# Mutating a nanobody against phage lysozyme

Target, muramidase (phage lysozyme): MNYGLVSKQDARLYAEAVCDVIGHGKANAAVLLCVETAAAETLLGDYKDPTPTSAGTGLTQVDLGTFEWLRDKYKNSRYAPVLLNQLGIDLSRTVYAELRTSPLMAMLFCRLRYLAVSESIPATREARAAYWKKYYNTSAGKGTPQDYIDKCQRAGVDALFTQ

Starting nanobody (VHH): QVQLQESGGGLVQAGGSLRLSCAASGRTSIIYAMGWFRQAPGKEREFVAAIEWRSGSTKYVDSVKGRFTISRDNSKNTVYLEMNSLKPEDTAVYYCGAGLHPPADDRLLLGGVYWGQGTQVTVSS

Predicted starting complex, target first:
């Protein structure tokens, strides 16, 4: 597997560690959304875009512009001291290259992207697929809500949440 | 959430040996590195040794190189510090630490996100 992820089960644990700091949403929807996003973007690290100029990087495919925007938005927020104390992450010192090799960092910036969205995280995978398309992949991205659902099935996301 | 429990401290004569253990529990599969720090009375906590969980790569502070060996047992989620040729200046409380990702810069600062309660090592002359 790619991007520093050793097992697919660890993707859930990284998302949980991040959501412990940032928030879980109703019925753990934030953890589900972050794991599903990693599945939609990289099949939980089974897929790596071989092109040198790919727009996103890491397990969750956050691009440079989004990384810089989120770092600057949250580096002086109430989350900054908690991230340092509980995860060892100093937002002001993070660099984009870390997303390529650190699943924790990739999950953090995925979670922060959704934190910036005012609409609540939906309860069903079908609704989360549309939510991901609107706010994460966006109209500029190539993915579809059906791609999200299919890739969650292919990556085995449901198995990570039954045990 | 990771819990750390140290053991193996005690009193030993100069030139003697001790082996410290640190058992990890909780979300142990996402630990990036574990290591040892020490704090002597009236001094700042200092780095001693660390091991990266996946690669097995090790680092040591210069004052312990050749005398201390850090190792791990993956099946037990446990890190060991084998301390040989102990000196009175090694006297300190030894803390196990764990982190979940590499530091942000080129300096390998294993500051630890999770800490044990410490174990006393006393080396008498």
């Amino acid at each position: 597997m790619n991007y520093g992820l050793v097992s697919k089960q660890d993707a859930r644990l990284y998302a949980e560690a991040v959501c412990d700091v940032i928030g879980h949403g109703k019925a753990n929807a934030a953890v589900l959304l972050c794991v599903e996003t990693a599945a939609a973007e990289t099949l939980l690290g089974d897929y790596k875009d071989p092109t040198p100029t790919s727009a996103g990087t890491g397990l969750t495919q956050v691009d440079l512009g989004t990384f810089e925007w989120l770092r600057d938005k949250y580096k002086n927020s109430r989350y900054a001291p908690v991230l340092l104390n509980q995860l060892g992450i100093d937002l002001s010192r993070t660099v984009y290259a870390e997303l390529r090799t650190s699943p924790l960092m990739a999950m953090l910036f995925c979670r922060l992207r959704y934190l910036a969205v005012s609409e609540s995280i939906p309860a069903t995978r079908e609704a989360r697929a549309a939510y991901w398309k609107k706010y994460y992949n966006t109209s500029a991205g190539k993915g579809t809500p059906q791609d999200y659902i299919d890739k969650c099935q292919r990556a085995g996301v449901d198995a990570l949440f039954t045990q | 959430q990771v819990q750390l429990q140290e053991s193996g401290g005690g009193l030993v004569q100069a030139g003697g040996s001790l082996r410290l253990s640190c058992a990890a529990s909780g979300r142990t599969s996402i630990i990036y590195a574990m290591g040892w720090f020490r704090q002597a009375p009236g001094k700042e906590r200092e780095f001693v040794a660390a091991i990266e969980w996946r690669s097995g790569s090790t680092k040591y502070v210069d004052s312990v190189k050749g005398r201390f060996t850090i190792s791990r047992d993956n099946s037990k989620n446990t890190v060991y510090l084998e301390m040989n040729s102990l000196k009175p200046e090694d006297t300190a409380v030894y803390y196990c630490g764990a982190g979940l990702h590499p530091p942000a810069d080129d300096r390998l600062l294993l500051g630890g996100v999770y800490w044990g309660q410490g174990t006393q090592v006393t080396v008498s002359s």

The site was largely helical. On one side, binder CDR1 lay against target D10, L13, Y14, E16 and D20, with binder R27 forming a salt bridge to D20. On the other, CDR3 covered target Q86 to I89 and L104, and binder D105 paired with target R93. CDR2 touched target V6.

All structures and outcomes here came from computation, and nothing was measured at the bench. Residues are numbered sequentially along each chain, not by an antibody scheme. Each design was compared with the baseline, the best design up to that point.

1. G111Y placed an aromatic ring at a CDR3 position where glycine had no lasting contact with the target. The mutation was predicted to be harmless but brought no gain, and was not kept. The tyrosine found no stable partner either, which probably explains the indifference.

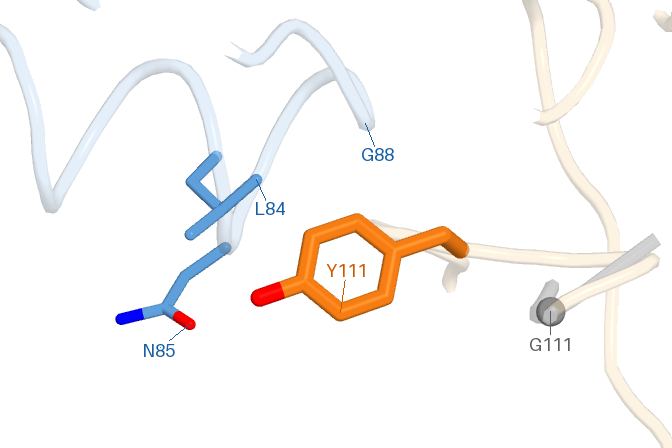
G111Y near target L84, N85 and G88, with the old side chain in gray, the new one in orange and target residues in blue. These views use one predicted model apiece and draw its polar contacts as dashes; the text follows the consensus of the predictions, so the two can differ.

2. R54S/H101Q changed two loops. In CDR2, R54 had rested on target V6, while in CDR3, H101 had hydrogen-bonded to the backbone of target G88 and lain against I89 and L104. The design underperformed badly in silico and was dropped. It could not be placed reliably on the target, and the pair did not reveal which mutation was responsible.

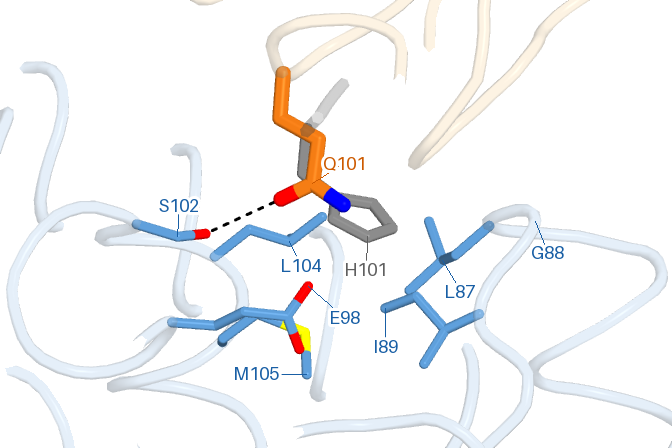
H101Q among target G88, I89, L104 and M105.

3. R54Y exchanged the arginine on target V6 for tyrosine. This was predicted to diminish binding sharply, so the arginine stayed. No trustworthy complex emerged. A rigid ring may fit poorly where a flexible chain could adjust, though the modest original contact hardly explains so large a loss.

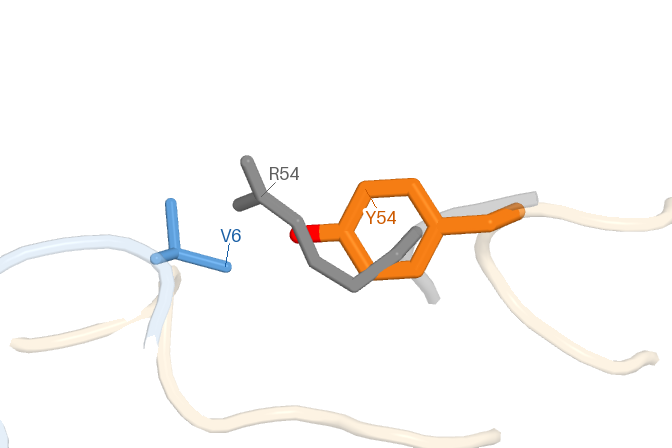
R54Y beside target V6.

4. H101S put a small polar residue in place of the histidine that met target G88, I89 and L104. The mutation was predicted to be very harmful and was discarded. The nanobody's placement became uncertain, plausibly because serine is too short to cover this hydrophobic patch.

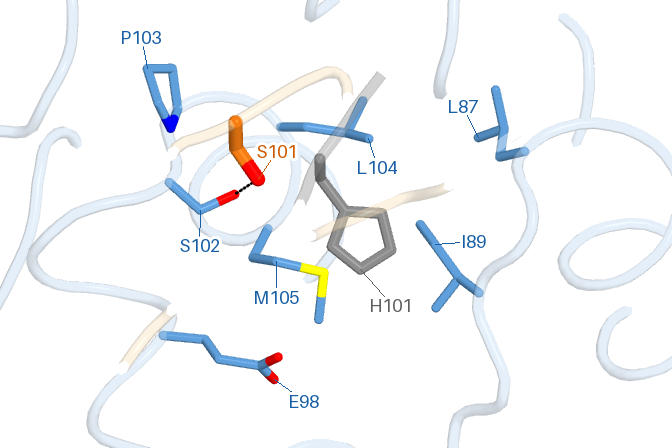
H101S with target L87, I89, L104 and M105.

5. H101L offered the same patch, target G88, I89 and L104, an aliphatic side chain. In silico it fell far below the baseline, which remained the starting design. Again there was no dependable binding mode. Hydrophobicity alone seemed insufficient, suggesting a need for a flat ring, a polar group, or both.

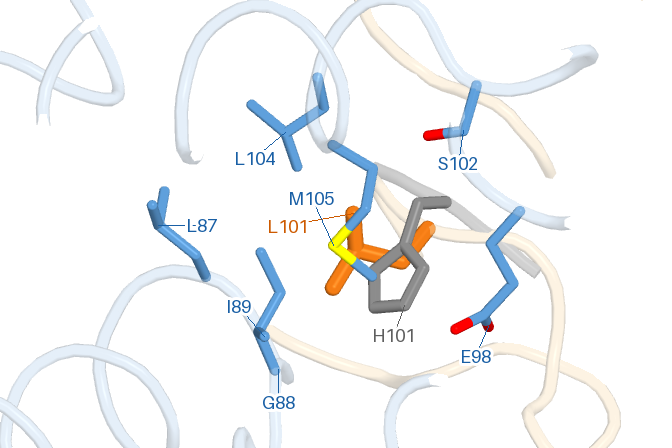
H101L laid onto the baseline's pose, near target G88, I89 and L104.

6. S29R lengthened a CDR1 residue that had hydrogen-bonded to target D10. It was predicted to boost binding and became the baseline. R29 formed a salt bridge with target D10 and packed against both D10 and L13, so arginine probably paid twice, through its charged tip and its aliphatic stem. Elsewhere, binder R27, L100 and V113 gained contact with target A17, L87 and G88 respectively, while binder I30 lost target D10 and V113 lost target Q86.

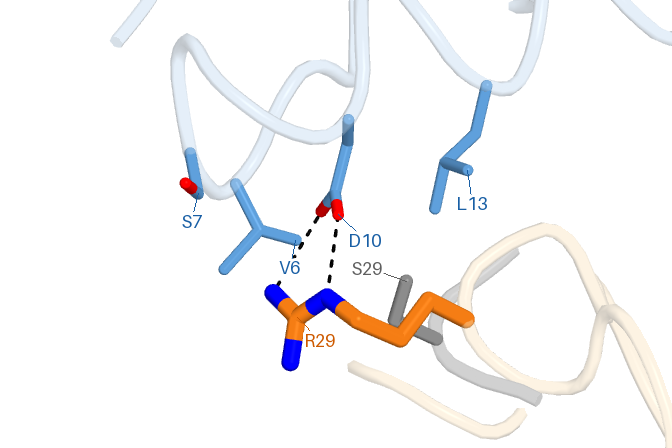
S29R with target V6, S7, D10 and L13.

7. R29I/R54H replaced the arginine on target D10 and L13 along with the one on target V6. The pair underperformed severely in silico and was set aside. No convincing arrangement was found. Isoleucine cannot form the salt bridge, a likely cost, but the histidine may also have contributed.

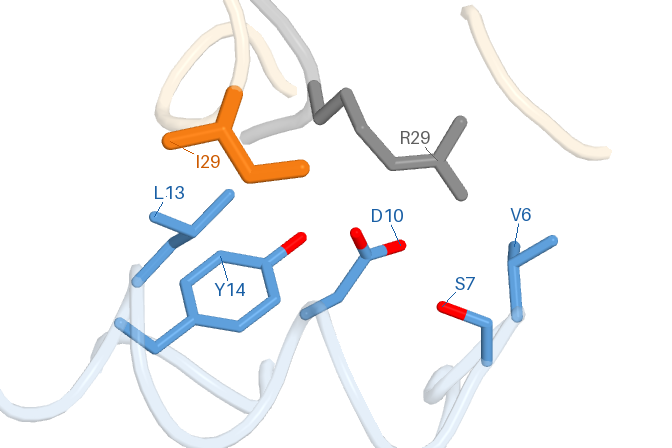
R29I near target D10, L13 and Y14.

8. V113T introduced a hydroxyl into a CDR3 side chain that leaned on target L87 and G88. Predicted binding was essentially unchanged, and valine was retained. The threonine only grazed target N85, and binder L100 lost its contact with target L87. This packing was apparently dispensable.

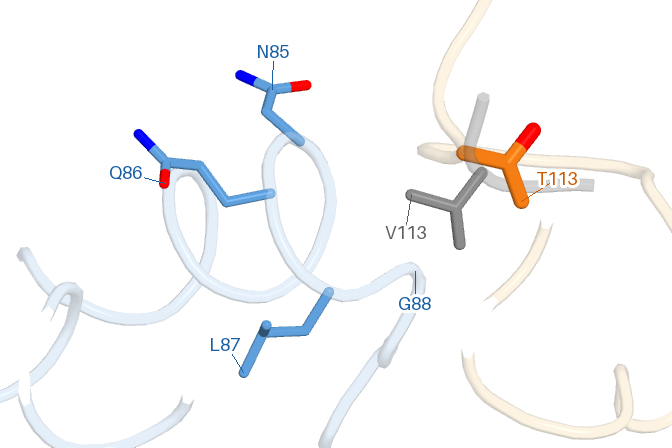
V113T alongside target N85, Q86, L87 and G88.

9. R29F/I30Y installed neighboring aromatics in CDR1, where R29 had engaged target D10 and L13, and I30 had sat on target L13 and Y14. Predicted to be strongly harmful, the pair went no further. The model gave no reliable complex. Lost charge pairing, crowding against the helix, or both could account for this.

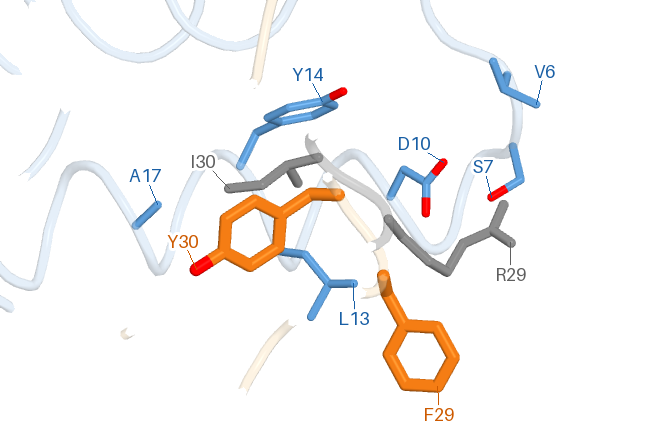
R29F/I30Y facing target D10, L13, Y14 and A17.

10. R54N/V113P altered the residues touching target V6 and target L87 and G88, respectively. This design outperformed the baseline in silico, and both mutations were carried forward with S29R. N54 only brushed V6, P113 kept the valine's contacts, and binder L100 lost target L87. The contacts do not explain the gain. Proline may have stiffened CDR3 in a useful shape, but neither mutation was tested alone.

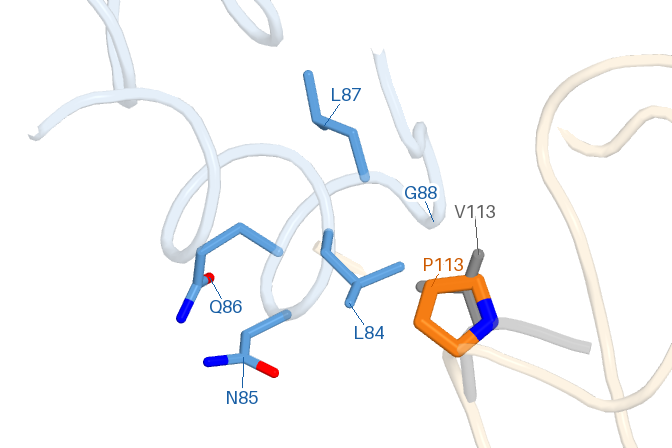
V113P beside target Q86, L87 and G88.

11. I30L/P103E reshaped the side chain on target L13 and Y14 and replaced a CDR3 proline that scarcely reached target E98. The prediction was greatly diminished binding, and neither mutation was kept. Both new residues made much the same contacts as before. However, binder Q1 lost its hydrogen bond and packing with target A17, and R27 lost target E16. Binder L100 regained target L87, while R107 approached the like-charged target R93. Altered branching might have shifted CDR1, or the glutamate might have loosened CDR3 and repelled E98.

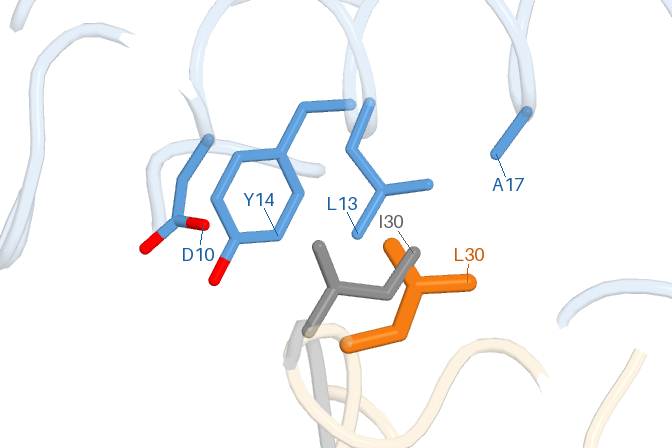
I30L with target D10, L13, Y14 and A17.

12. R27Y/R29Y replaced both CDR1 arginines. R27 had lain along target E16 and A17 and paired with D20, while R29 had engaged target D10 and L13. The design underperformed by a wide margin in silico and was rejected. Its position on the target was unresolved, consistent with an acidic helix face losing its positive partners.

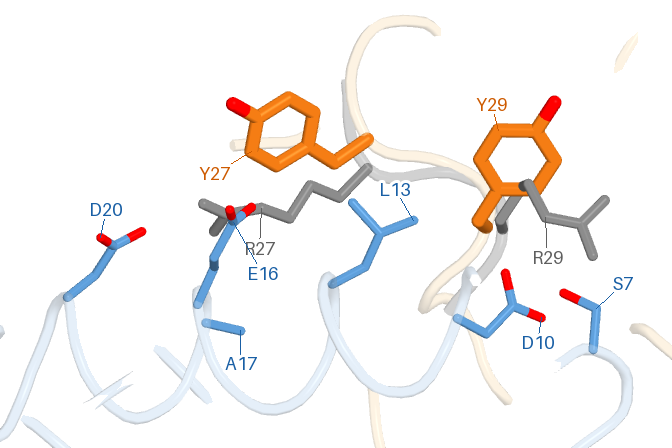
R27Y/R29Y opposite target D10, L13, E16, A17 and D20.

13. A104R extended a CDR3 alanine that had lightly touched target R93 and E98. The computed effect was neutral, leaving the baseline in place. The arginine packed against target V95 and E98 without forming a salt bridge. Perhaps the added contact was offset by the cost of ordering a long, positive side chain near target R93.

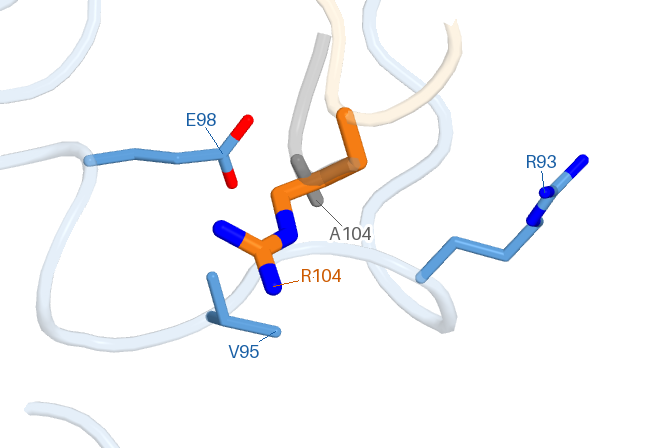
A104R near target R93, V95 and E98.

14. R29Y changed only the arginine on target D10 and L13, leaving binder R27 intact. It was predicted to be highly harmful, so R29 remained. No credible docking resulted. This single mutation supported the inference that position 29 depended on a good partner for D10: serine had offered a hydrogen bond and arginine a salt bridge, whereas a bulky ring seemed unable to substitute.

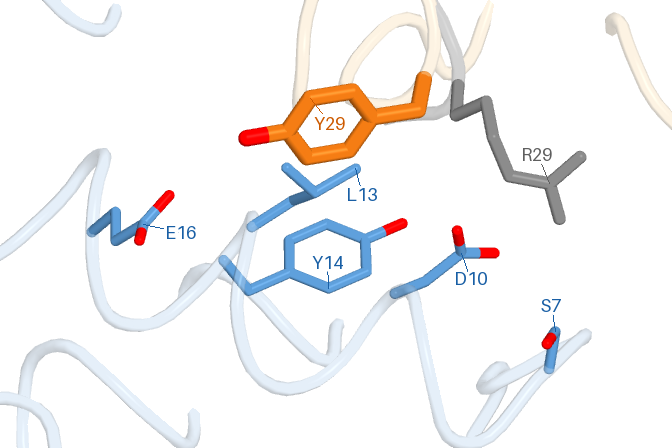
R29Y laid onto the baseline's pose, near target D10, L13 and Y14.

15. H101Y/G111Y put two tyrosines into CDR3. In this baseline, H101 lay against target I89 and M105, and G111 had no persistent partner. The combination was predicted to be helpful and was adopted. Y101 kept the histidine's contacts, while Y111 remained unengaged. Binder L100 gained target L87 and A104 settled against target E98, although R107 came close to the like charge of target R93. Since G111Y had been neutral earlier, a larger ring at 101 is a plausible explanation, but H101Y was never tested alone.

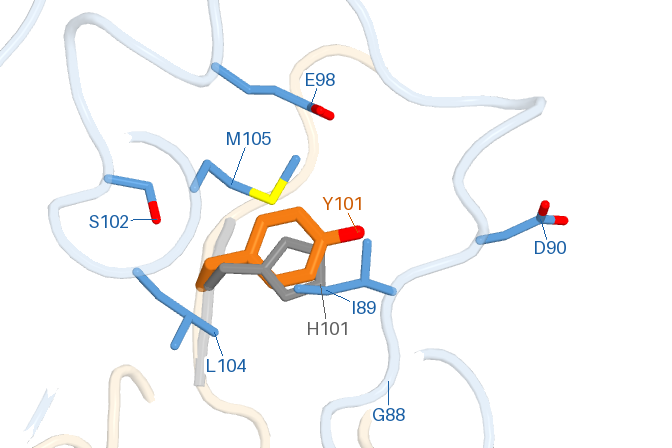
H101Y among target G88, I89, E98, L104 and M105.

The best design overall was S29R/R54N/H101Y/G111Y/V113P, which far outperformed the starting nanobody in silico and had a confidently predicted interface.

Final sequence: QVQLQESGGGLVQAGGSLRLSCAASGRTRIIYAMGWFRQAPGKEREFVAAIEWNSGSTKYVDSVKGRFTISRDNSKNTVYLEMNSLKPEDTAVYYCGAGLYPPADDRLLLYGPYWGQGTQVTVSS

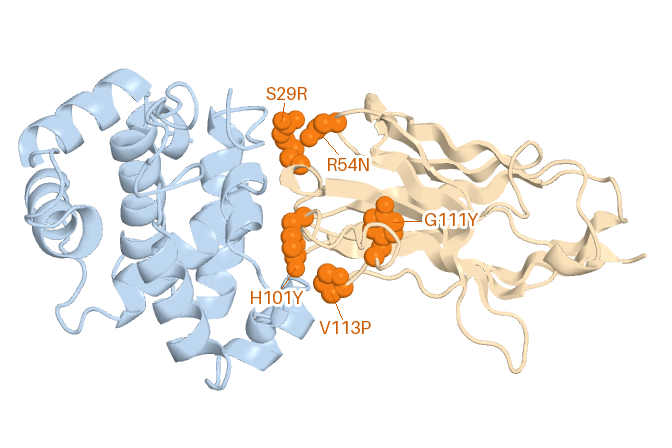
The final complex, with the target in pale blue, the binder in pale orange and the side chains that differ from the start as orange spheres.

Against this target, the predictions favor positive charge in CDR1, with binder R27 and R29 pairing with target D20 and D10, and I30 covering target L13 and Y14. Every design that put an aromatic or aliphatic residue at 29 fared much worse. Binder Q1, from the framework, adds a hydrogen bond to the backbone of target A17.

In CDR3, the predictions favor a polar aromatic ring at 101 over target I89 and M105, rather than serine or leucine. Around it, the final model has nonpolar L100 and P113 on target L87, D105 paired with target R93, the A104 backbone hydrogen-bonded to target E98, and Y114 bonded to the backbone of target Q86. Binder positions 104, 111 and 113 tolerated the substitutions tried. Position 54 accepted asparagine alongside P113, but the predictions argue against tyrosine there, despite the position's light contact with the target.